User: The target, a bacterial four helix bundle protein: MVHSHEDLEVWKRAMDLVDSIYGITNQLPDSERFGLVSQMQRASVSVPANIAEGCGRESTKDLLRHLAIAQGSLSELRTLILITQRRNYVKKEVTTENLKLSETVARLLSGFRRSLRKKLSEG
The starting binder, a nanobody: EVQVVESGGGLVQPGGSLRLSCAASGFTLSFSVYVIAWYRQAPGNQHERVAIINGNGNTYYRDSVKGRFTISRDNAKNTGYLQMNSLKSEDTAVYYCATWSGGSRLKSAGRAYWGQGTQVTVSS

Folding the sequences together gives this model.
Amino acid sequence: MVHSHEDLEVWKRAMDLVDSIYGITNQLPDSERFGLVSQMQRASVSVPANIAEGCGRESTKDLLRHLAIAQGSLSELRTLILITQRRNYVKKEVTTENLKLSETVARLLSGFRRSLRKKLSEG
Amino acid sequence: EVQVVESGGGLVQPGGSLRLSCAASGFTLSFSVYVIAWYRQAPGNQHERVAIINGNGNTYYRDSVKGRFTISRDNAKNTGYLQMNSLKSEDTAVYYCATWSGGSRLKSAGRAYWGQGTQVTVSS
Repeated sequence: MVHSHEDLEVWKRAMDLVDSIYGITNQLPDSERFGLVSQMQRASVSVPANIAEGCGRESTKDLLRHLAIAQGSLSELRTLILITQRRNYVKKEVTTENLKLSETVARLLSGFRRSLRKKLSEG
Repeated sequence: EVQVVESGGGLVQPGGSLRLSCAASGFTLSFSVYVIAWYRQAPGNQHERVAIINGNGNTYYRDSVKGRFTISRDNAKNTGYLQMNSLKSEDTAVYYCATWSGGSRLKSAGRAYWGQGTQVTVSS
């Protein structure tokens, strides 16, 4: 199961979220290049990157620590999506769909963390 | 797969006008959720965004074309347009249409689809 992060549903959905966020940021005005564009792209990439880094570790505790970082980046990203929506920079359907995808990633992260915590308590 | 084809380029004198078209097809979502953008590339330069129109109707222009170029879209025809007025020699470039969606239900939602380009030459 955890031999490769590329097999994890959470990682796949996080990669989809990165693609979608780049779709949003590439339509923002030039004035946001060093603001929302930079912040959203960084936060979105951090989610699957931390999942991958955690899965490269042998310790369940280290994996859980990286997944906590991924969850934090996801929370930041959700706020940035909401800011984009409030600024009315993109069609509301687009930001709503991105919020739904972020919720899917959050649920998958929670499930993965719960499974790992159970494994740790059994060990 | 989403495809785009540009047309309307050509040779024009300074001060002249051209209208570029971007015909799009193959969408898996309503065309109205897709962004249409025009980029251009002159020899020796990087691609630069000229104009963009998103699904909510917002338009953004590069400062050097603002007031001279107008981007628009006809969602019923899956087509975008770039009306280019008061053309200058520095507008000479290959113009590319690109489209993409930020929709979360598409596996490649952030992937841009590019046309082959259409040459615009403004010759004094």
Where do they meet?

Reply: The nanobody's three binding loops, CDR1 to CDR3, and its framework residue R49 cover two stretches of target helix and loop, roughly S20 to D30 and N88 to L101. Numbering is sequential along each chain, with no antibody scheme. All structures and outcomes here are a model's predictions, plausible but untested by experiment.

User: What does S to Y at position 104, in CDR3, do?

Reply: Predicted affinity decreases sharply. The serine hydrogen-bonds to the backbone of target E97 and rests against E97 and L101. With tyrosine, the model finds no reliable binding arrangement, perhaps because the ring cannot fit there. The starting design remains the parent sequence, on which the next round builds.

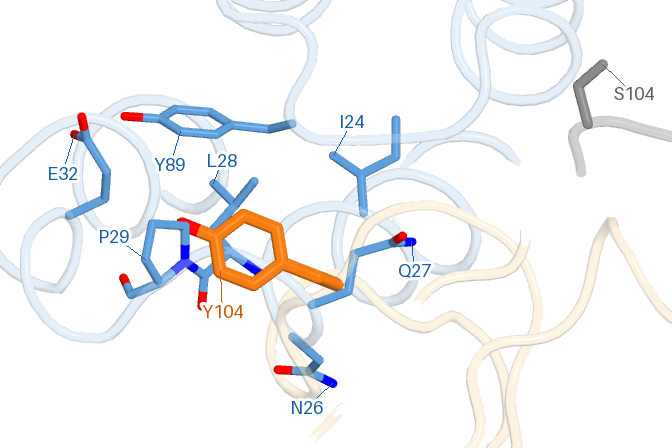
S to Y at position 104, overlaid on the parent's pose, with the old side chain gray, the new one orange and target residues, including Q27 and Y89, blue. Here and below, any dashes link polar atoms that lie close in one sampled model; some don't hold up in repeat predictions, and the text doesn't count them.

User: And G to L at position 103, next door?

Reply: The calculation favors it. Glycine only grazes the target, whereas leucine lies against target E93, V94 and E97, probably covering unused helix surface. Binder R105 also gains a salt bridge to target E93, though some other contacts lapse. L103 joins the parent sequence.

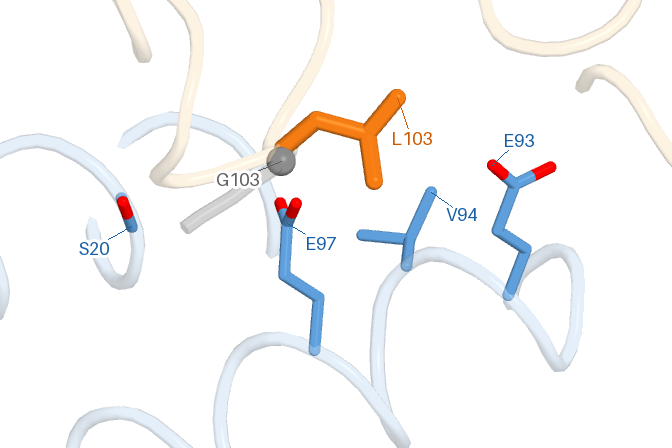
G to L at position 103, with target S20, E93, V94 and E97.

User: What about G to H at position 55, in CDR2?

Reply: This variant is much less likely to bind, by the model. Glycine just brushes target K91, and with histidine the complex becomes uncertain. There may be too little room for a ring.

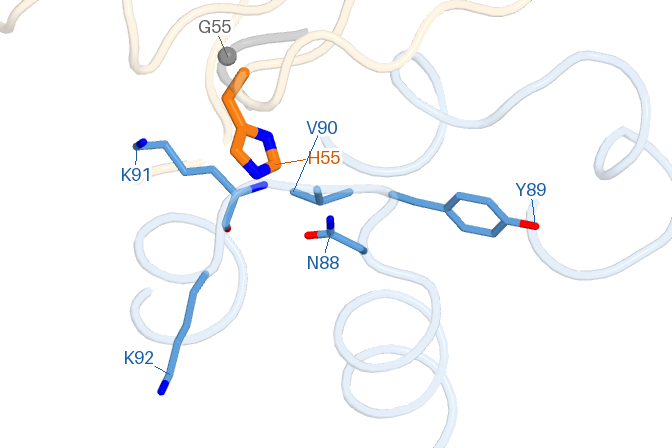
G to H at position 55, with target N88 through K92.

User: And G to W at position 55?

Reply: It is strongly disfavored by the calculation. Again, a light touch on target K91 gives way to an uncertain complex. Both replacements add bulk and restrict the backbone, so the loop may need glycine's smallness or its flexibility.

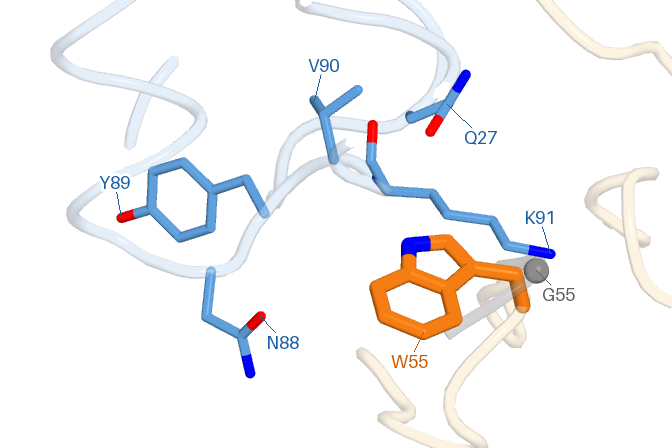
G to W at position 55, with target Q27 and N88 through K91.

User: How does G to K at position 102, in CDR3, fare?

Reply: Predicted affinity decreases greatly. The glycine backbone hydrogen-bonds to target N98, while the lysine variant cannot be placed reliably. A long side chain plausibly obstructs that close approach.

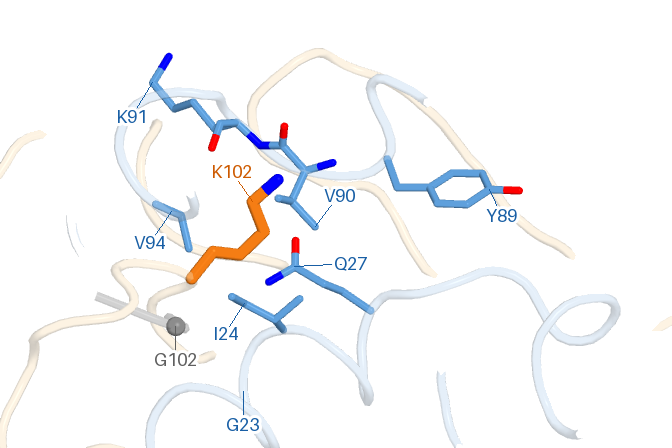
G to K at position 102, overlaid on the parent's pose, with target I24, Q27 and V94.

User: What happens with Y to L at position 60, in CDR2?

Reply: By the model, binding becomes far less likely. Tyrosine sits against target P29, and leucine yields no dependable arrangement. Aromatic faces pair well with proline rings, a fit that a shorter, branched side chain may not reproduce.

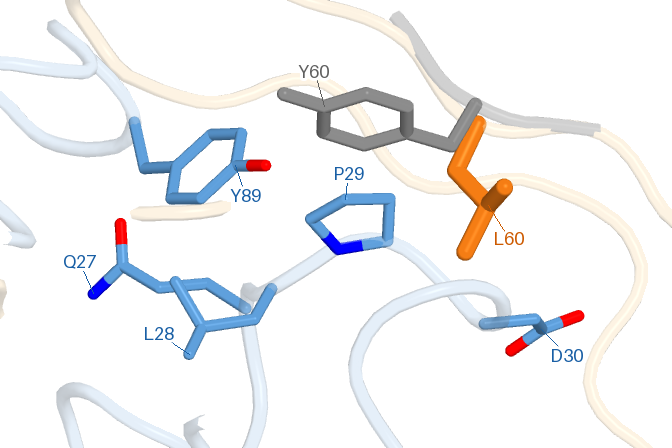
Y to L at position 60, overlaid on the parent's pose, with target Q27 through D30.

User: And V to H at position 33, in CDR1?

Reply: The calculation heavily disfavors it. Valine leans on target K91, but with histidine the binder's placement is unresolved. A larger, polar ring may suit the lysine's hydrocarbon stem less well.

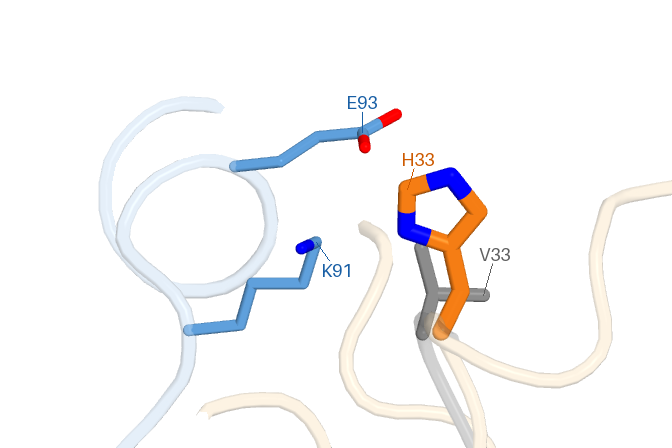
V to H at position 33, overlaid on the parent's pose, with target K91 and E93.

User: What of N to T at position 54, in CDR2?

Reply: There is a large decrease in predicted affinity. Asparagine hydrogen-bonds to the target backbone at Q27 and Y89, linking both stretches of the site. Threonine gives no trustworthy complex, possibly because its shorter side chain cannot span them.

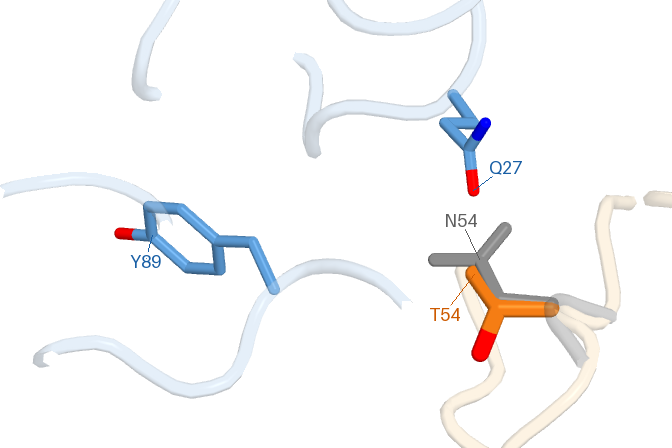
N to T at position 54, overlaid on the parent's pose, with target Q27 and Y89.

User: Back in CDR3, what does L to Y at position 103 do?

Reply: Predicted affinity increases, and Y103 enters the parent sequence. Tyrosine meets the same target residues as leucine, E93, V94 and E97, and its broad ring may cover them better. Binder V33 gains contact with target V94, while binder R49 loses a hydrogen bond and R105 its salt bridge, so the contacts alone do not settle the reason.

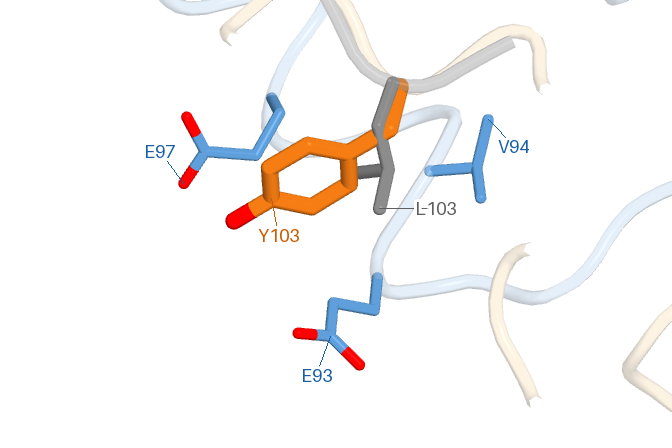
L to Y at position 103, with target E93, V94 and E97.

User: How about Y to F at position 60?

Reply: It is disfavored by the calculation, though less severely than leucine. Either ring rests on target P29. Elsewhere, binder R49 regains a hydrogen bond to the backbone of target L28, and binder N56 loses one to that of N88. Tyrosine's hydroxyl seems useful, although no direct contact shows why.

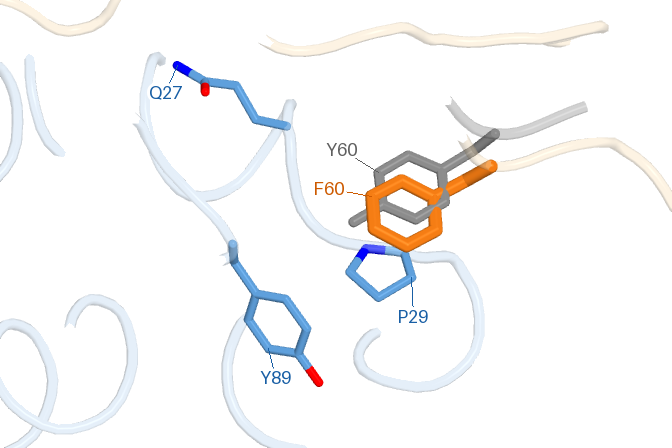
Y to F at position 60, with target Q27, P29 and Y89.

User: And N to D at position 54?

Reply: The model makes this variant far less likely to bind. Asparagine's hydrogen bond to the backbone of target Y89 disappears, and aspartate only skims the surface. Backbone bonds gained by binder R49 and N56 do not compensate. Aspartate has a similar shape but is charged and cannot donate a hydrogen bond, which suggests that the amide matters.

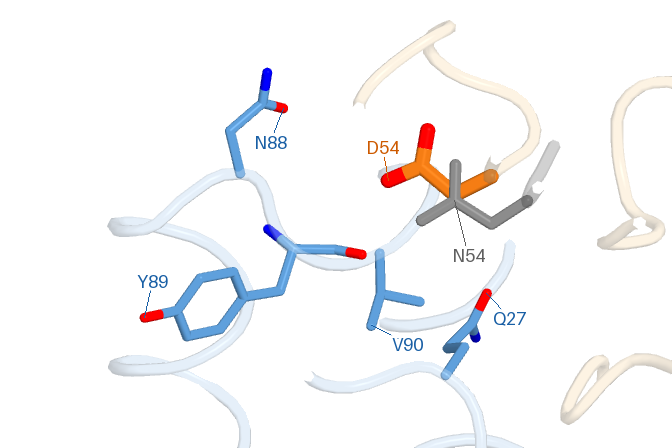
N to D at position 54, with target Q27 and N88 through V90.

User: What comes of V to A at position 35, in CDR1?

Reply: The calculation favors this replacement, so A35 is carried into the parent sequence. Both side chains touch target Q27. Binder N56 gains a hydrogen bond to the backbone of target V90, while binder V33 and R105 lose contact with target V94 and E97, respectively. The smaller residue may let the loops settle more comfortably around Q27.

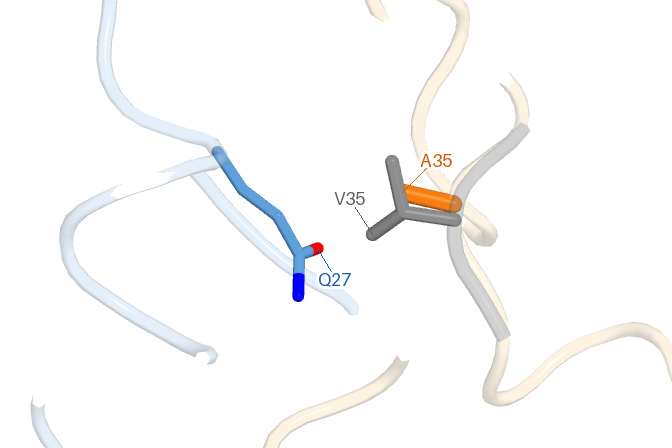
V to A at position 35, with target Q27.

User: And A to Q at position 35?

Reply: Predicted affinity decreases steeply. Glutamine keeps the contact with target Q27 and even adds a hydrogen bond to it, but binder N56 and N58 lose bonds to the target backbone at V90 and Y89. The extra length probably disturbs CDR2, costing more than the new bond returns.

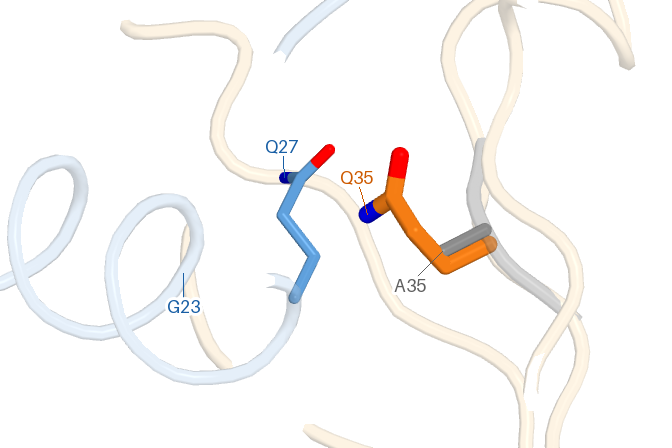
A to Q at position 35, with target G23 and Q27.

User: What about G to Y at position 110, in CDR3?

Reply: It is much less likely to bind, by the model. Glycine scarcely reaches target D19 and G23, whereas tyrosine presses against D19, and binder R105 regains contact with target E97. These added contacts do not explain the result; the loop may depend on glycine's flexibility.

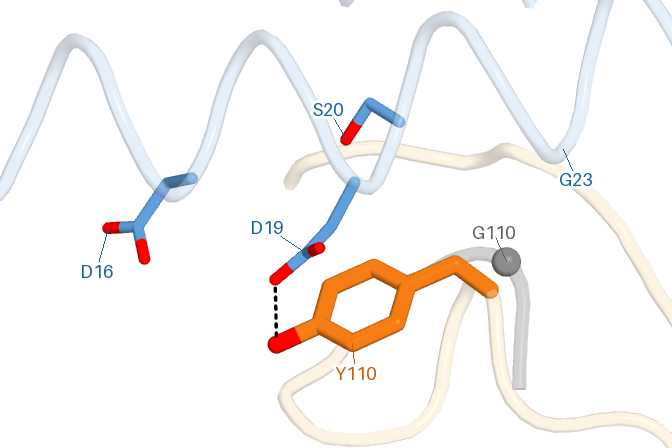
G to Y at position 110, with target D16, D19, S20 and G23.

User: How does N to Y at position 54 turn out?

Reply: The calculation strongly disfavors it. In the parent sequence, asparagine nestles against target Q27 and bonds to the backbone of Q27 and Y89. Tyrosine leaves no credible arrangement. Like threonine and aspartate, it lacks the amide that this position appears to need.

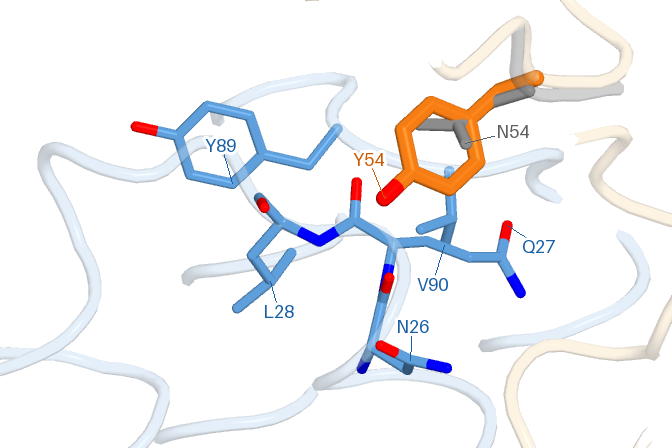
N to Y at position 54, overlaid on the parent's pose, with target Q27, Y89 and V90.

User: And N to W at position 58, also in CDR2?

Reply: Predicted affinity decreases. Asparagine hydrogen-bonds to the target backbone at N88 and Y89, while tryptophan simply lies against N88. Binder N54 also loses its hold on target Q27, and binder N56 its packing against V90. Bulk seems a poor substitute for this polar network.

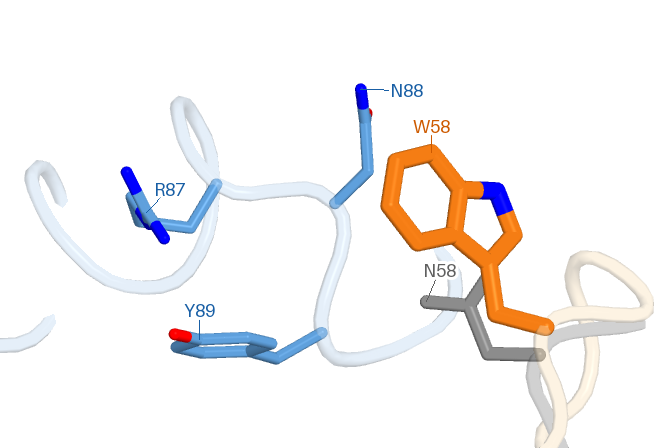
N to W at position 58, with target R87, N88 and Y89.

User: Which design comes out best overall?

Reply: The one combining V to A at position 35 with G to Y at position 103. The calculation favors it greatly over the start, and its interface is modelled with confidence.

Its sequence: EVQVVESGGGLVQPGGSLRLSCAASGFTLSFSVYAIAWYRQAPGNQHERVAIINGNGNTYYRDSVKGRFTISRDNAKNTGYLQMNSLKSEDTAVYYCATWSGYSRLKSAGRAYWGQGTQVTVSS

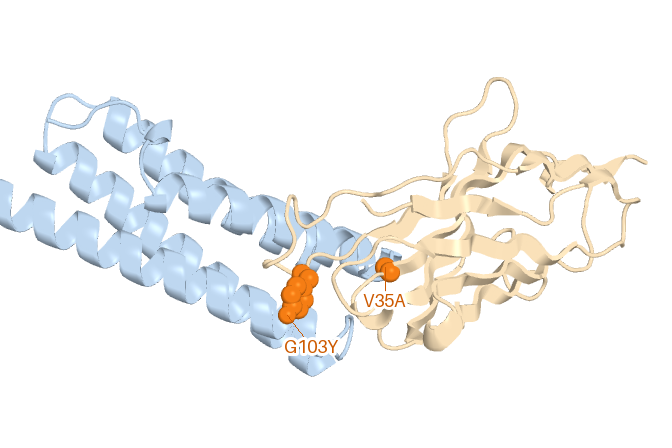
The whole final complex, with the target pale blue, the binder pale orange and the changed side chains, A35 and Y103, as orange spheres.

User: What does this target want from a binder?

Reply: The predictions favor a close fit around target Q27, supplied by binder A35, I52, N54, W100 and the backbone of S101. Position 35 does best with a small side chain. Binder asparagines 54, 56 and 58 hydrogen-bond to the target backbone from N88 to V90, and binder R49 bonds to target N26.

Tyrosine is preferred at two binder positions: 60, against target P29, and 103, across target E93, V94 and E97. Beside the latter, binder G102 and S104 fit closely against target N98, and binder R105 forms a salt bridge with target E97.

The predictions argue against bulky replacements at binder positions 33, 35, 55, 102, 104 and 110, against giving up the amides at 54 and 58, and against trimming Y60. Added size is favored at 103, where there appears to be open surface to cover, but a new contact elsewhere can come at the expense of hydrogen bonds to the target's backbone.